Q: The target is a DUF1795 domain-containing protein from Bacteroidota.
Target sequence: MKNTLLLFLLSVLVSPAWSQNDSTAYLATDMRFDSLESTNRYIHPSGLSLRYPPVWTRDMRVSNNELVVYLRKNDPGDPYKFRELLTVTAETVADTNATLQQLTDLYTTMTEKTWEQYDIFFEVLAVHQLAVNGIPVVVVRARLPKLSQEKLIFIFARKQEVFTMEYTASDITFLRFTNDIWKVANSMAFLER
Starting binder sequence: MKTLKELAESFALQSINKDIRSFELNQEYAKKKGIDASEYFKESLETLKKMKKVAEEEVKKIE

Predicted complex (target, then binder):
């Protein structure tokens, strides 16, 4: 009876969850770095701080006002070595009465319109409102089939700054690195000024 | 500082620039390794650069 109940409970917890999680596997919201000593740190001039894995290389040609990191894959058969990109950008806005949902709708509408003008479909697959380490965030999953790309986009704001953190990958590798992207997201904090 | 309209145009430019950067990094890698991948990147990068030019012009109209 005890062994049968344990096997039943494990089967129920694992089997249904794995089947459901395939559609939302990119929402690895509980992934955190085990140790910060093996991570790289980025500090935006606004005070946004985050960590990223050492296997992601920072493009040092860009200013501190922007983060660009890319994954250098060792796959000699794949000509798309640097399809995996993580960026952080910020915009200072004069009036911050807009909600995160309004900012997200602005983002998706303008992005869809811009790409579609060139016959490139920017497809919004999902929009999630959640908190990341206490920060209210909207997470957008999107894809561009013509470019064989998928994106996970984090939109958040503090004071007069609107931040966009965007993970881009090929449609083949997108889910492979989302755990690391969530570790990055969960390392975010605003340094006190 | 940006109005919401200026922010909207900047979002479009950001989206394009991120993809241009990804393709440029791949092109640099291919050149360094002697891999002829020009056809994989050329059409997409040319399209993205045209889109970037148009988006930059829209931002200028607001300013």
């Amino acid at each position: 009876m005890k062994n049968t109940l344990l096997l039943f409970l494990l089967s129920v917890l694992v089997s249904p969850a794995w089947s459901q999680n395939d559609s939302t596997a990119y929402l690895a919201t509980d992934m955190r770095f085990d140790s910060l000593e093996s991570t790289n740190r980025y500090i935006h001039p606004s005070g946004l701080s985050l960590r990223y894995p050492p296997v992601w290389t920072r493009d040092m040609r860009v200013s501190n006002n922007e983060l660009v990191v890319y994954l250098r894959k060792n796959d000699p058969g794949d000509p798309y070595k640097f399809r995996e990109l993580l960026t952080v950008t910020a915009e200072t806005v004069a009036d911050t009465n807009a909600t995160l949902q309004q900012l997200t709708d602005l983002y998706t509408t303008m992005t869809e319109k811009t790409w579609e003008q060139y016959d490139i479909f920017f497809e919004v697959l999902a929009v999630h409102q959640l908190a990341v380490n206490g920060i209210p965030v909207v997470v957008v999953r999107a894809r561009l089939p013509k470019l064989s790309q998928e994106k996970l986009i984090f939109i958040f704001a503090r004071k007069q700054e609107v931040f966009t953190m965007e993970y881009t990958a090929s449609d083949i590798t997108f889910l492979r690195f989302t755990n690391d992207i969530w570790k990055v997201a969960n390392s975010m904090a605003f340094l006190e000024r | 500082m940006k109005t919401l309209k200026e922010l909207a145009e900047s979002f479009a430019l950001q989206s394009i620039n991120k993809d241009i950067r990804s393709f440029e990094l791949n092109q640099e890698y291919a050149k360094k390794k002697g891999i002829d991948a020009s056809e994989y990147f050329k059409e997409s990068l040319e399209t993205l650069k045209k889109m970037k030019k148009v988006a930059e012009e829209e931002v200028k109209k607001i300013e």
Nothing here was measured at the bench: both the structures and the effects on binding are a structure prediction model's output. Would it be possible for you to tell me how binding shifts, if at all, with the S22M, M51L mutant of this binder?

A: It is predicted to shift downward, so the start remains the current lead. S22, on helix 1, only grazes the target's F82, R83 and L85; M22 lies against F82, L85, Q149 and T168. On helix 2, L51 keeps M51's contacts with the target's T114, W115 and Y118. Nothing obvious is lost, so the contacts don't explain the drop.

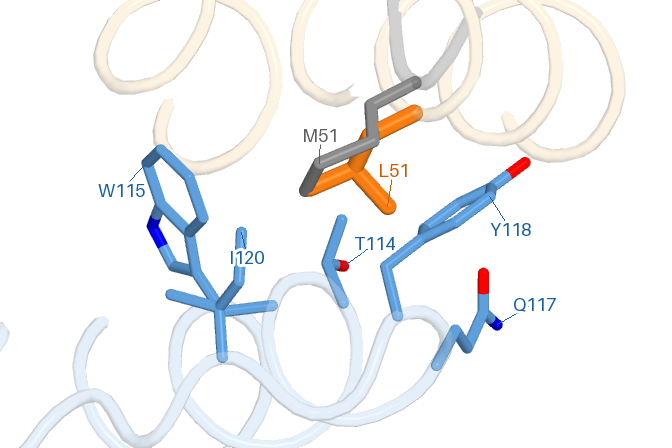
Close-up of M51L with the target's T114, W115, Q117, Y118 and I120; the old side chain is gray, the new one orange and the target's residues blue. Dashes in these pictures mark polar contacts in a single prediction; some don't hold up in repeat predictions, and the text doesn't count them.

Q: Do K2R, S10A, A12Q and L48M together strengthen how the binder holds onto the target?

A: No, predicted binding gets much weaker, and the model finds no reliable way to dock the mutant. In the current lead, K2, in the N-terminal loop, forms a salt bridge with the target's E91 and backbone hydrogen bonds with T92 and A94. On helix 1, S10 hydrogen-bonds to E91 and A12 touches T114; on helix 2, L48 meets W115. K2R keeps the positive charge, so the loss of S10's hydroxyl or the bulkier, polar Q12 may matter more, but the mutations aren't separated.

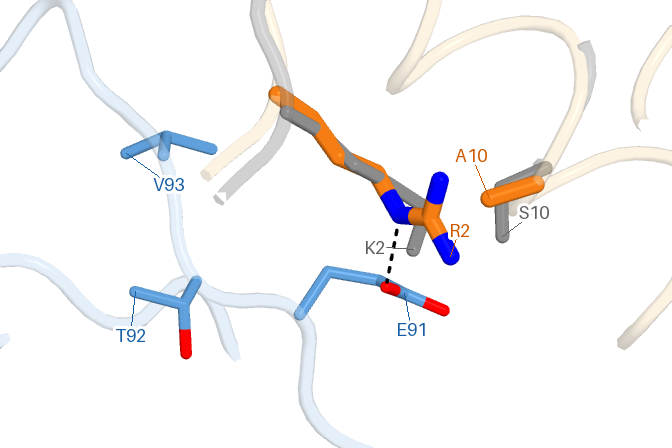
Close-up of K2R and S10A with the target's E91, T92 and V93.

Q: Is it true that F11Y, K18E, E28R and M51Q would leave binding to the target unaffected?

A: No, binding would drop sharply, by prediction, with no dependable pose. Three of these residues are on helix 1: F11 sits against the target's L106, Y107 and V162, K18 pairs with E166, and E28 pairs with R61. M51, on helix 2, covers T114, W115 and Y118. A likely factor is charge: K18E and E28R would each turn an attraction into a repulsion. The shares of F11Y and M51Q can't be told apart from that.

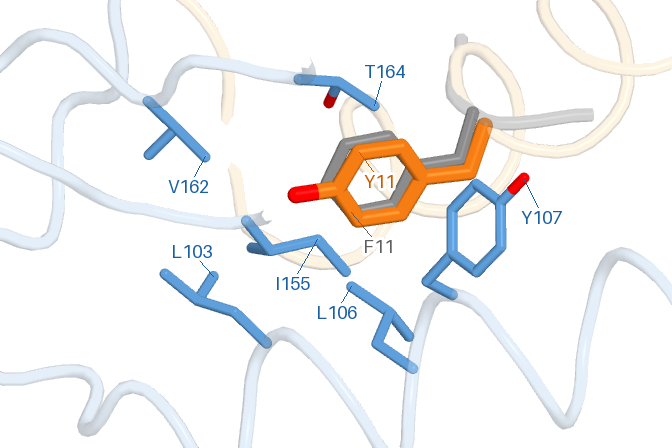
Close-up of F11Y with the target's L103, L106, Y107, I155, V162 and T164.

Q: Does the L25R, E28V, Y29F, K50E mutant represent an improvement in binding to the target?

A: No, a large regression is predicted, and the complex is not modelled with any confidence. On helix 1, L25 rests on the target's Y70 and F82, E28 pairs with R61, and Y29 covers K81 and F82. K50, on helix 2, is only near Y118. L25R would put a charge against two aromatic rings while E28V gives up a salt bridge, which plausibly hurts, though the four changes are tested only as a set.

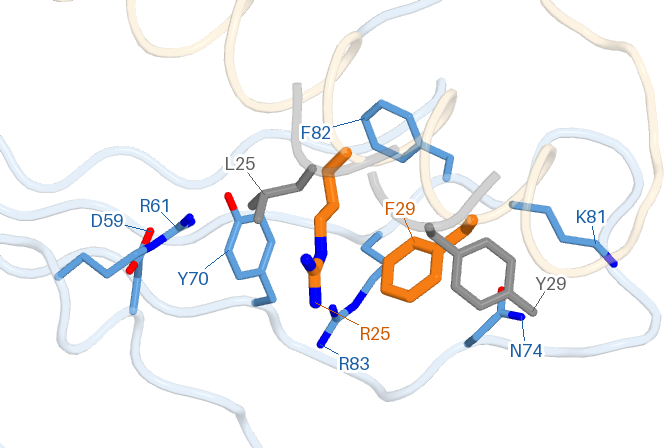
Close-up of L25R and Y29F with the target's D59, R61, Y70, N74, K81, F82 and R83.

Q: How would binding to the target shift if the binder took on A8V and K18F?

A: It would probably strengthen, and by a lot; this mutant becomes the current lead, so both mutations carry forward. On helix 1, V8 keeps A8's contacts with the target's L106 and M110 and adds Y107. K18 gives up its salt bridge with E166, and F18 instead lies on V68, T87 and T89. The whole pose shifts: L4 gains L103 and L7 gains V162, while L7 and F11 both lose L106. Greater nonpolar contact may outweigh the lost charge pair, but the pair of mutations shares the credit.

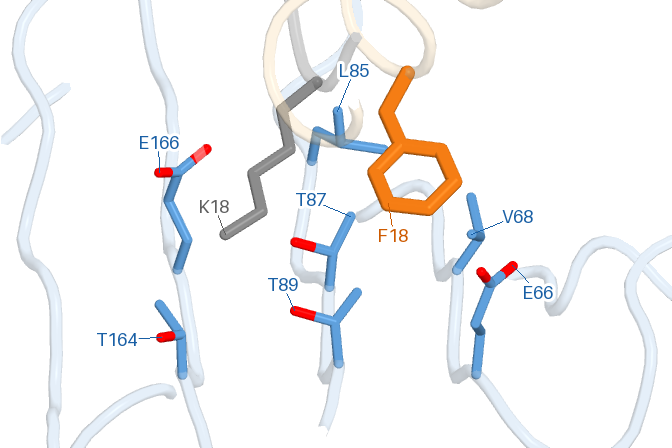
Close-up of K18F with the target's E66, V68, L85, T87, T89, T164 and E166.

Q: I'm deciding whether to order the K2Y, Q14Y, Y29R, A37L mutant of this binder. Does it bind the target better or worse than the current lead?

A: Worse; predicted binding drops severely and no trustworthy pose emerges. In the current lead, K2 still has its salt bridge with the target's E91, and Q14 on helix 1 hydrogen-bonds to E91 and touches T89. In the new pose Y29 meets N74, and A37, in the loop between the helices, meets Y80. K2Y removes the positive charge facing E91, a probable cost, but the other three mutations could contribute as much.

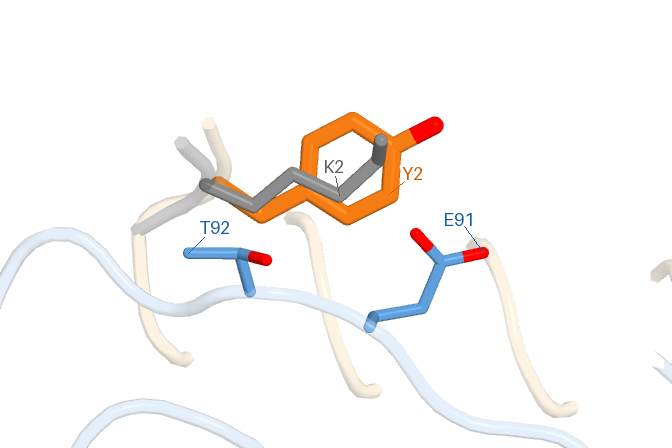
Close-up of K2Y with the target's E91 and T92.

Q: Would it be possible for you to tell me how binding shifts, if at all, with the I16R, D19E mutant?

A: It shifts far downward in the predictions, again without a settled pose. Both residues are on helix 1. I16 packs against the target's W115, while D19 touches F82 and hydrogen-bonds to Q149. D19E keeps the charge and only lengthens the side chain, whereas I16R swaps a greasy side chain for a charged one beside an aromatic ring. That makes I16R the likelier culprit, though neither is tested alone.

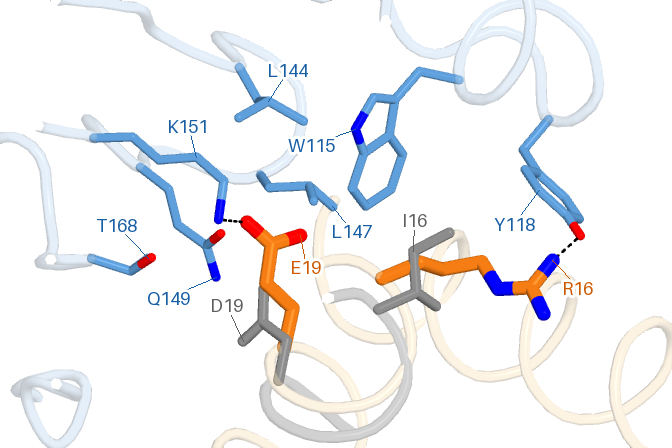
Close-up of D19E and I16R with the target's W115, Y118, L144, L147, Q149, K151 and T168.

Q: Does combining K5L, E9D, F18L and L48A strengthen how the binder holds onto the target?

A: No, binding is predicted to get much weaker, and the model can't place the binder reliably. On helix 1, K5 and E9 both lie along the target's M110, and F18 covers V68, T87 and T89. On helix 2, L48 meets L147. F18L loses an aromatic ring and L48A most of a side chain, so reduced nonpolar contact is a reasonable suspicion, not an isolated cause.

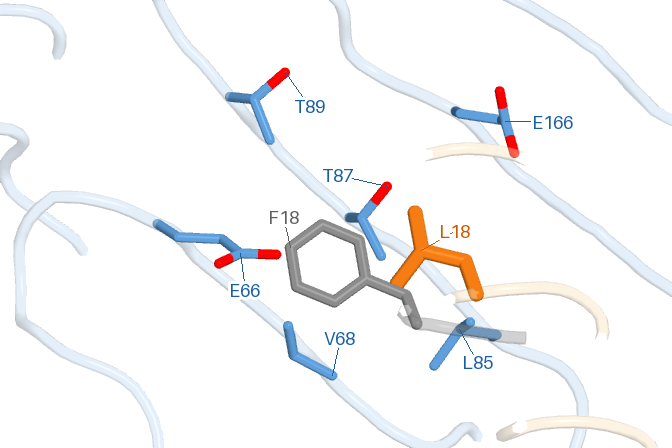
Close-up of F18L with the target's E66, V68, L85, T87, T89 and E166.

Q: Is it true that V8I, F23M, L48E and V54F would leave binding to the target unaffected?

A: No, binding would drop heavily, by prediction, and the pose is lost. V8 touches the target's L106, Y107 and M110, and F23, also on helix 1, sits on F82. On helix 2, L48 meets L147 and V54 meets Y118. L48E stands out, since it sets a negative charge against a nonpolar leucine; V8I is a much milder change. Still, the set can't be divided.

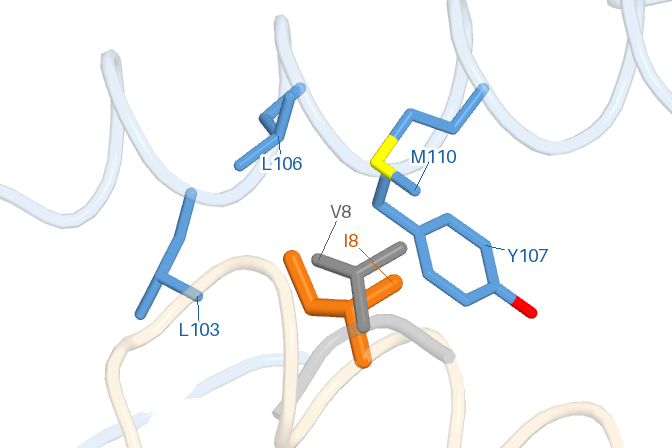
Close-up of V8I, laid onto the earlier design's pose, with the target's L103, L106, Y107 and M110.

Q: Does the M1L, V8A, I16L, F23Y mutant represent an improvement in binding to the target?

A: No, a large regression is predicted, although the binder still docks. L1 keeps the target's T92 and A94 and adds V93, L16 stays on W115, and Y23 stays on F82 and gains a hydrogen bond to Q149. A8 loses Y107, which fits a smaller side chain. Elsewhere, I35 and A37 let go of Y80, and T47 lets go of L147. These losses seem modest for so large a fall, so the contacts explain it only in part.

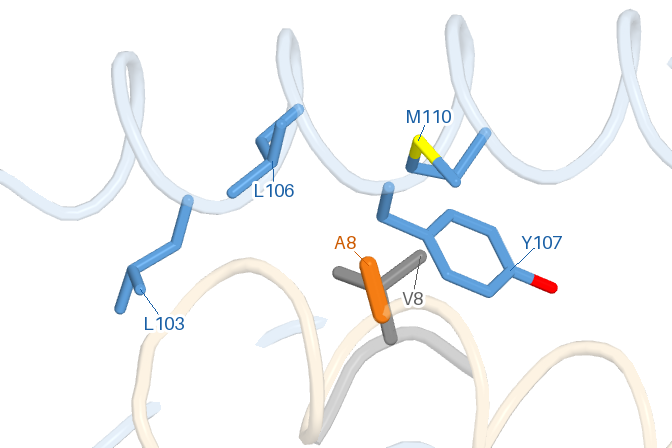
Close-up of V8A with the target's L103, L106, Y107 and M110.

Q: How would binding to the target shift if the binder took on Q14S, F18L, L48M and M51I?

A: It would likely weaken greatly, with no pose the model can support. Q14 hydrogen-bonds to the target's E91 and touches T89, F18 covers V68, T87 and T89, L48 meets L147, and M51 now lies on W115 and I120. Serine is shorter than glutamine and may not reach E91. F18L and L48M have each appeared in an earlier failed set, but always in company, so neither can be blamed outright.

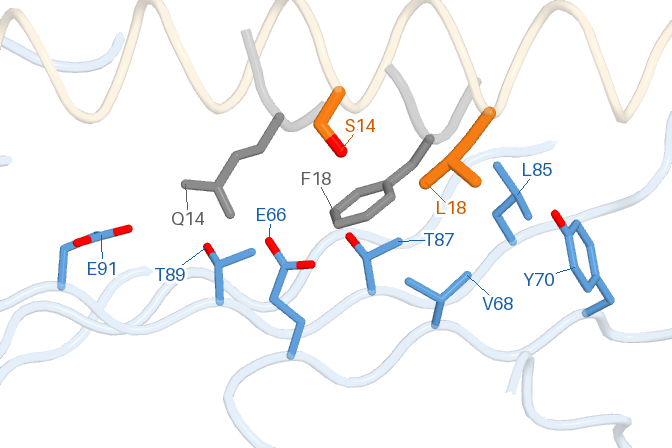
Close-up of F18L and Q14S with the target's E66, V68, Y70, L85, T87, T89 and E91.

Q: I'm deciding whether to order the Q14A, A30G mutant. Does it bind the target better or worse than the current lead?

A: Worse; predicted binding drops a great deal, even though a pose survives. A14 loses the hydrogen bond to the target's E91 and hardly reaches T89. G30, further along helix 1, loses A30's contact with P79. D19 leaves F82 but gains a salt bridge with K151. The missing polar link to E91 is a sensible partial explanation, with A30G's share unknown.

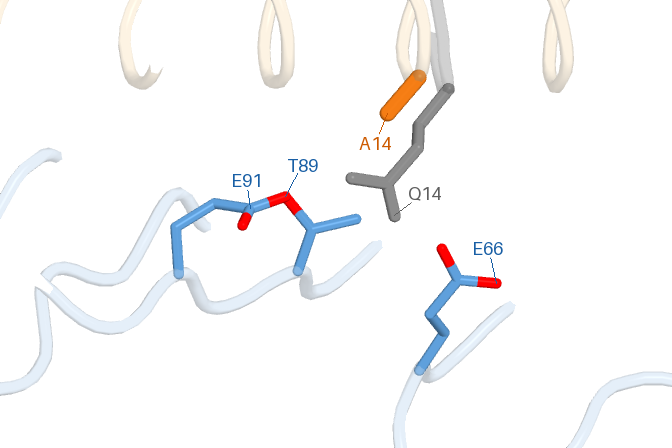
Close-up of Q14A with the target's E66, T89 and E91.

Q: Would it be possible for you to tell me how binding shifts, if at all, with the S10L, N26R, Y29K, Y40E mutant?

A: It shifts downward, by prediction, plainly but less drastically than in the last case. L10 loses S10's hydrogen bond to the target's E91. R26 stays against R83 but loses N26's hydrogen bond to the backbone of K81. K29 leaves N74 for R83, and E40, on helix 2, nearly loses Y80. Two added positive charges near the target's R83 probably repel it, though the other changes may also count.

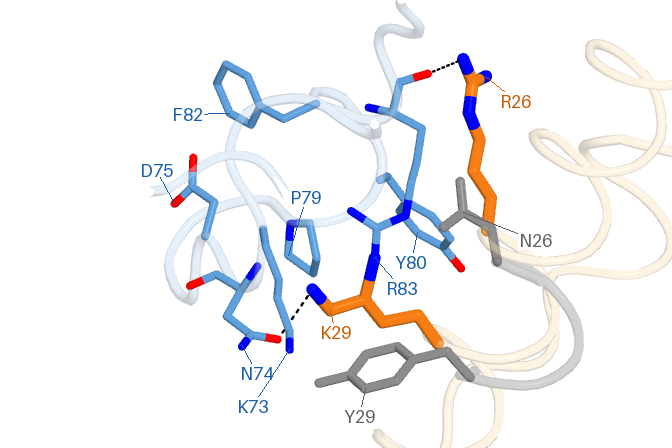
Close-up of N26R and Y29K with the target's K73, N74, D75, P79, Y80, F82 and R83.

Q: Do K5N and L7E strengthen how the binder holds onto the target?

A: No, binding is predicted to get far weaker, and no credible pose remains. K5 lies on the target's M110; L7, one helical turn or so from the loop, touches E91, V93 and V162. L7E would replace a nonpolar contact with a negative charge close to the target's own E91, a likely source of trouble. K5N is not ruled out.

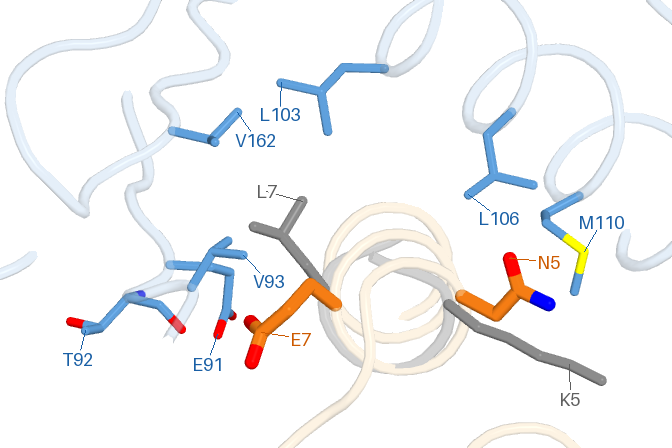
Close-up of L7E and K5N with the target's E91, T92, V93, L103, L106, M110 and V162.

Q: Is it true that S22E, A37N, F41I and M51A would leave binding to the target unaffected?

A: No, binding would rise, by a clear margin in the predictions, and all four mutations carry forward. E22 keeps S22's hydrogen bond to the backbone of the target's R83, adds a salt bridge with R83, and touches Y70 and F82. N37 loses Y80, I41 on helix 2 trades Y80 for K81, and A51 trades W115 for Y118 while keeping I120. The new charge pair is the most visible gain, but it isn't isolated from the rest.

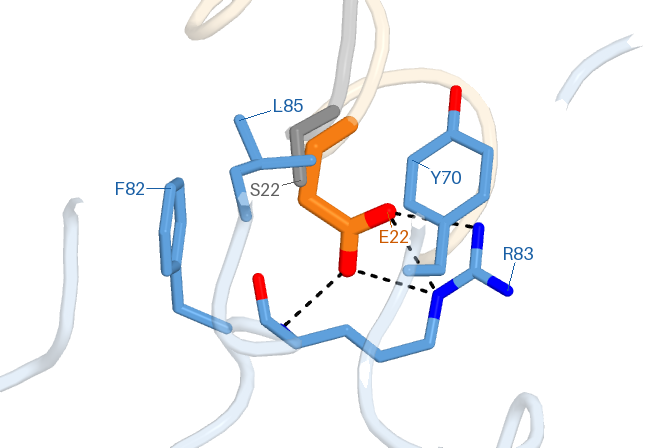
Close-up of S22E with the target's Y70, F82, R83 and L85.

Q: Which design is the overall best, and what does this target want from a binder?

A: The last mutant is the best, predicted to bind far better than the start. It carries A8V, K18F, S22E, A37N, F41I and M51A.
Final binder sequence: MKTLKELVESFALQSINFDIREFELNQEYAKKKGIDNSEYIKESLETLKKAKKVAEEEVKKIE

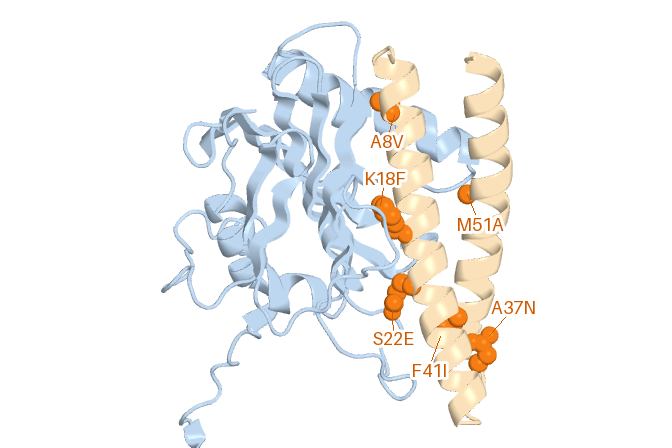
The whole final complex, with the target pale blue, the binder pale orange, and the side chains that differ from the start as orange spheres.

Q: So which positions carry the interface, what does each need, and what should be avoided?

A: The predictions favor a polar grip on the target's E91: K2 by salt bridge, S10 and Q14 by hydrogen bond. Every mutant that changes one of them is predicted to do worse, though always with other changes present.

Beside that grip, helix 1 needs nonpolar side chains: L7 and V8 around L106, F11 by V162, I16 on W115, and F18 over V68, T87 and T89. At 18, lysine is workable, phenylalanine comes with a large gain, and leucine appears only in failing sets. At 8, valine looks better than alanine or isoleucine, with the same caveat.

Position 22 suits a glutamate that can pair with R83; methionine there came with a loss. On helix 2, L48 is best left alone, since methionine, alanine and glutamate all sit in failing sets. Position 51 accepts alanine, at least alongside S22E.

What to avoid is charge in the wrong place: negative near E91 or E166, positive near R61 or R83, and any charge pressed into the nonpolar contacts. More contacts alone are no guarantee, as S22M with M51L shows.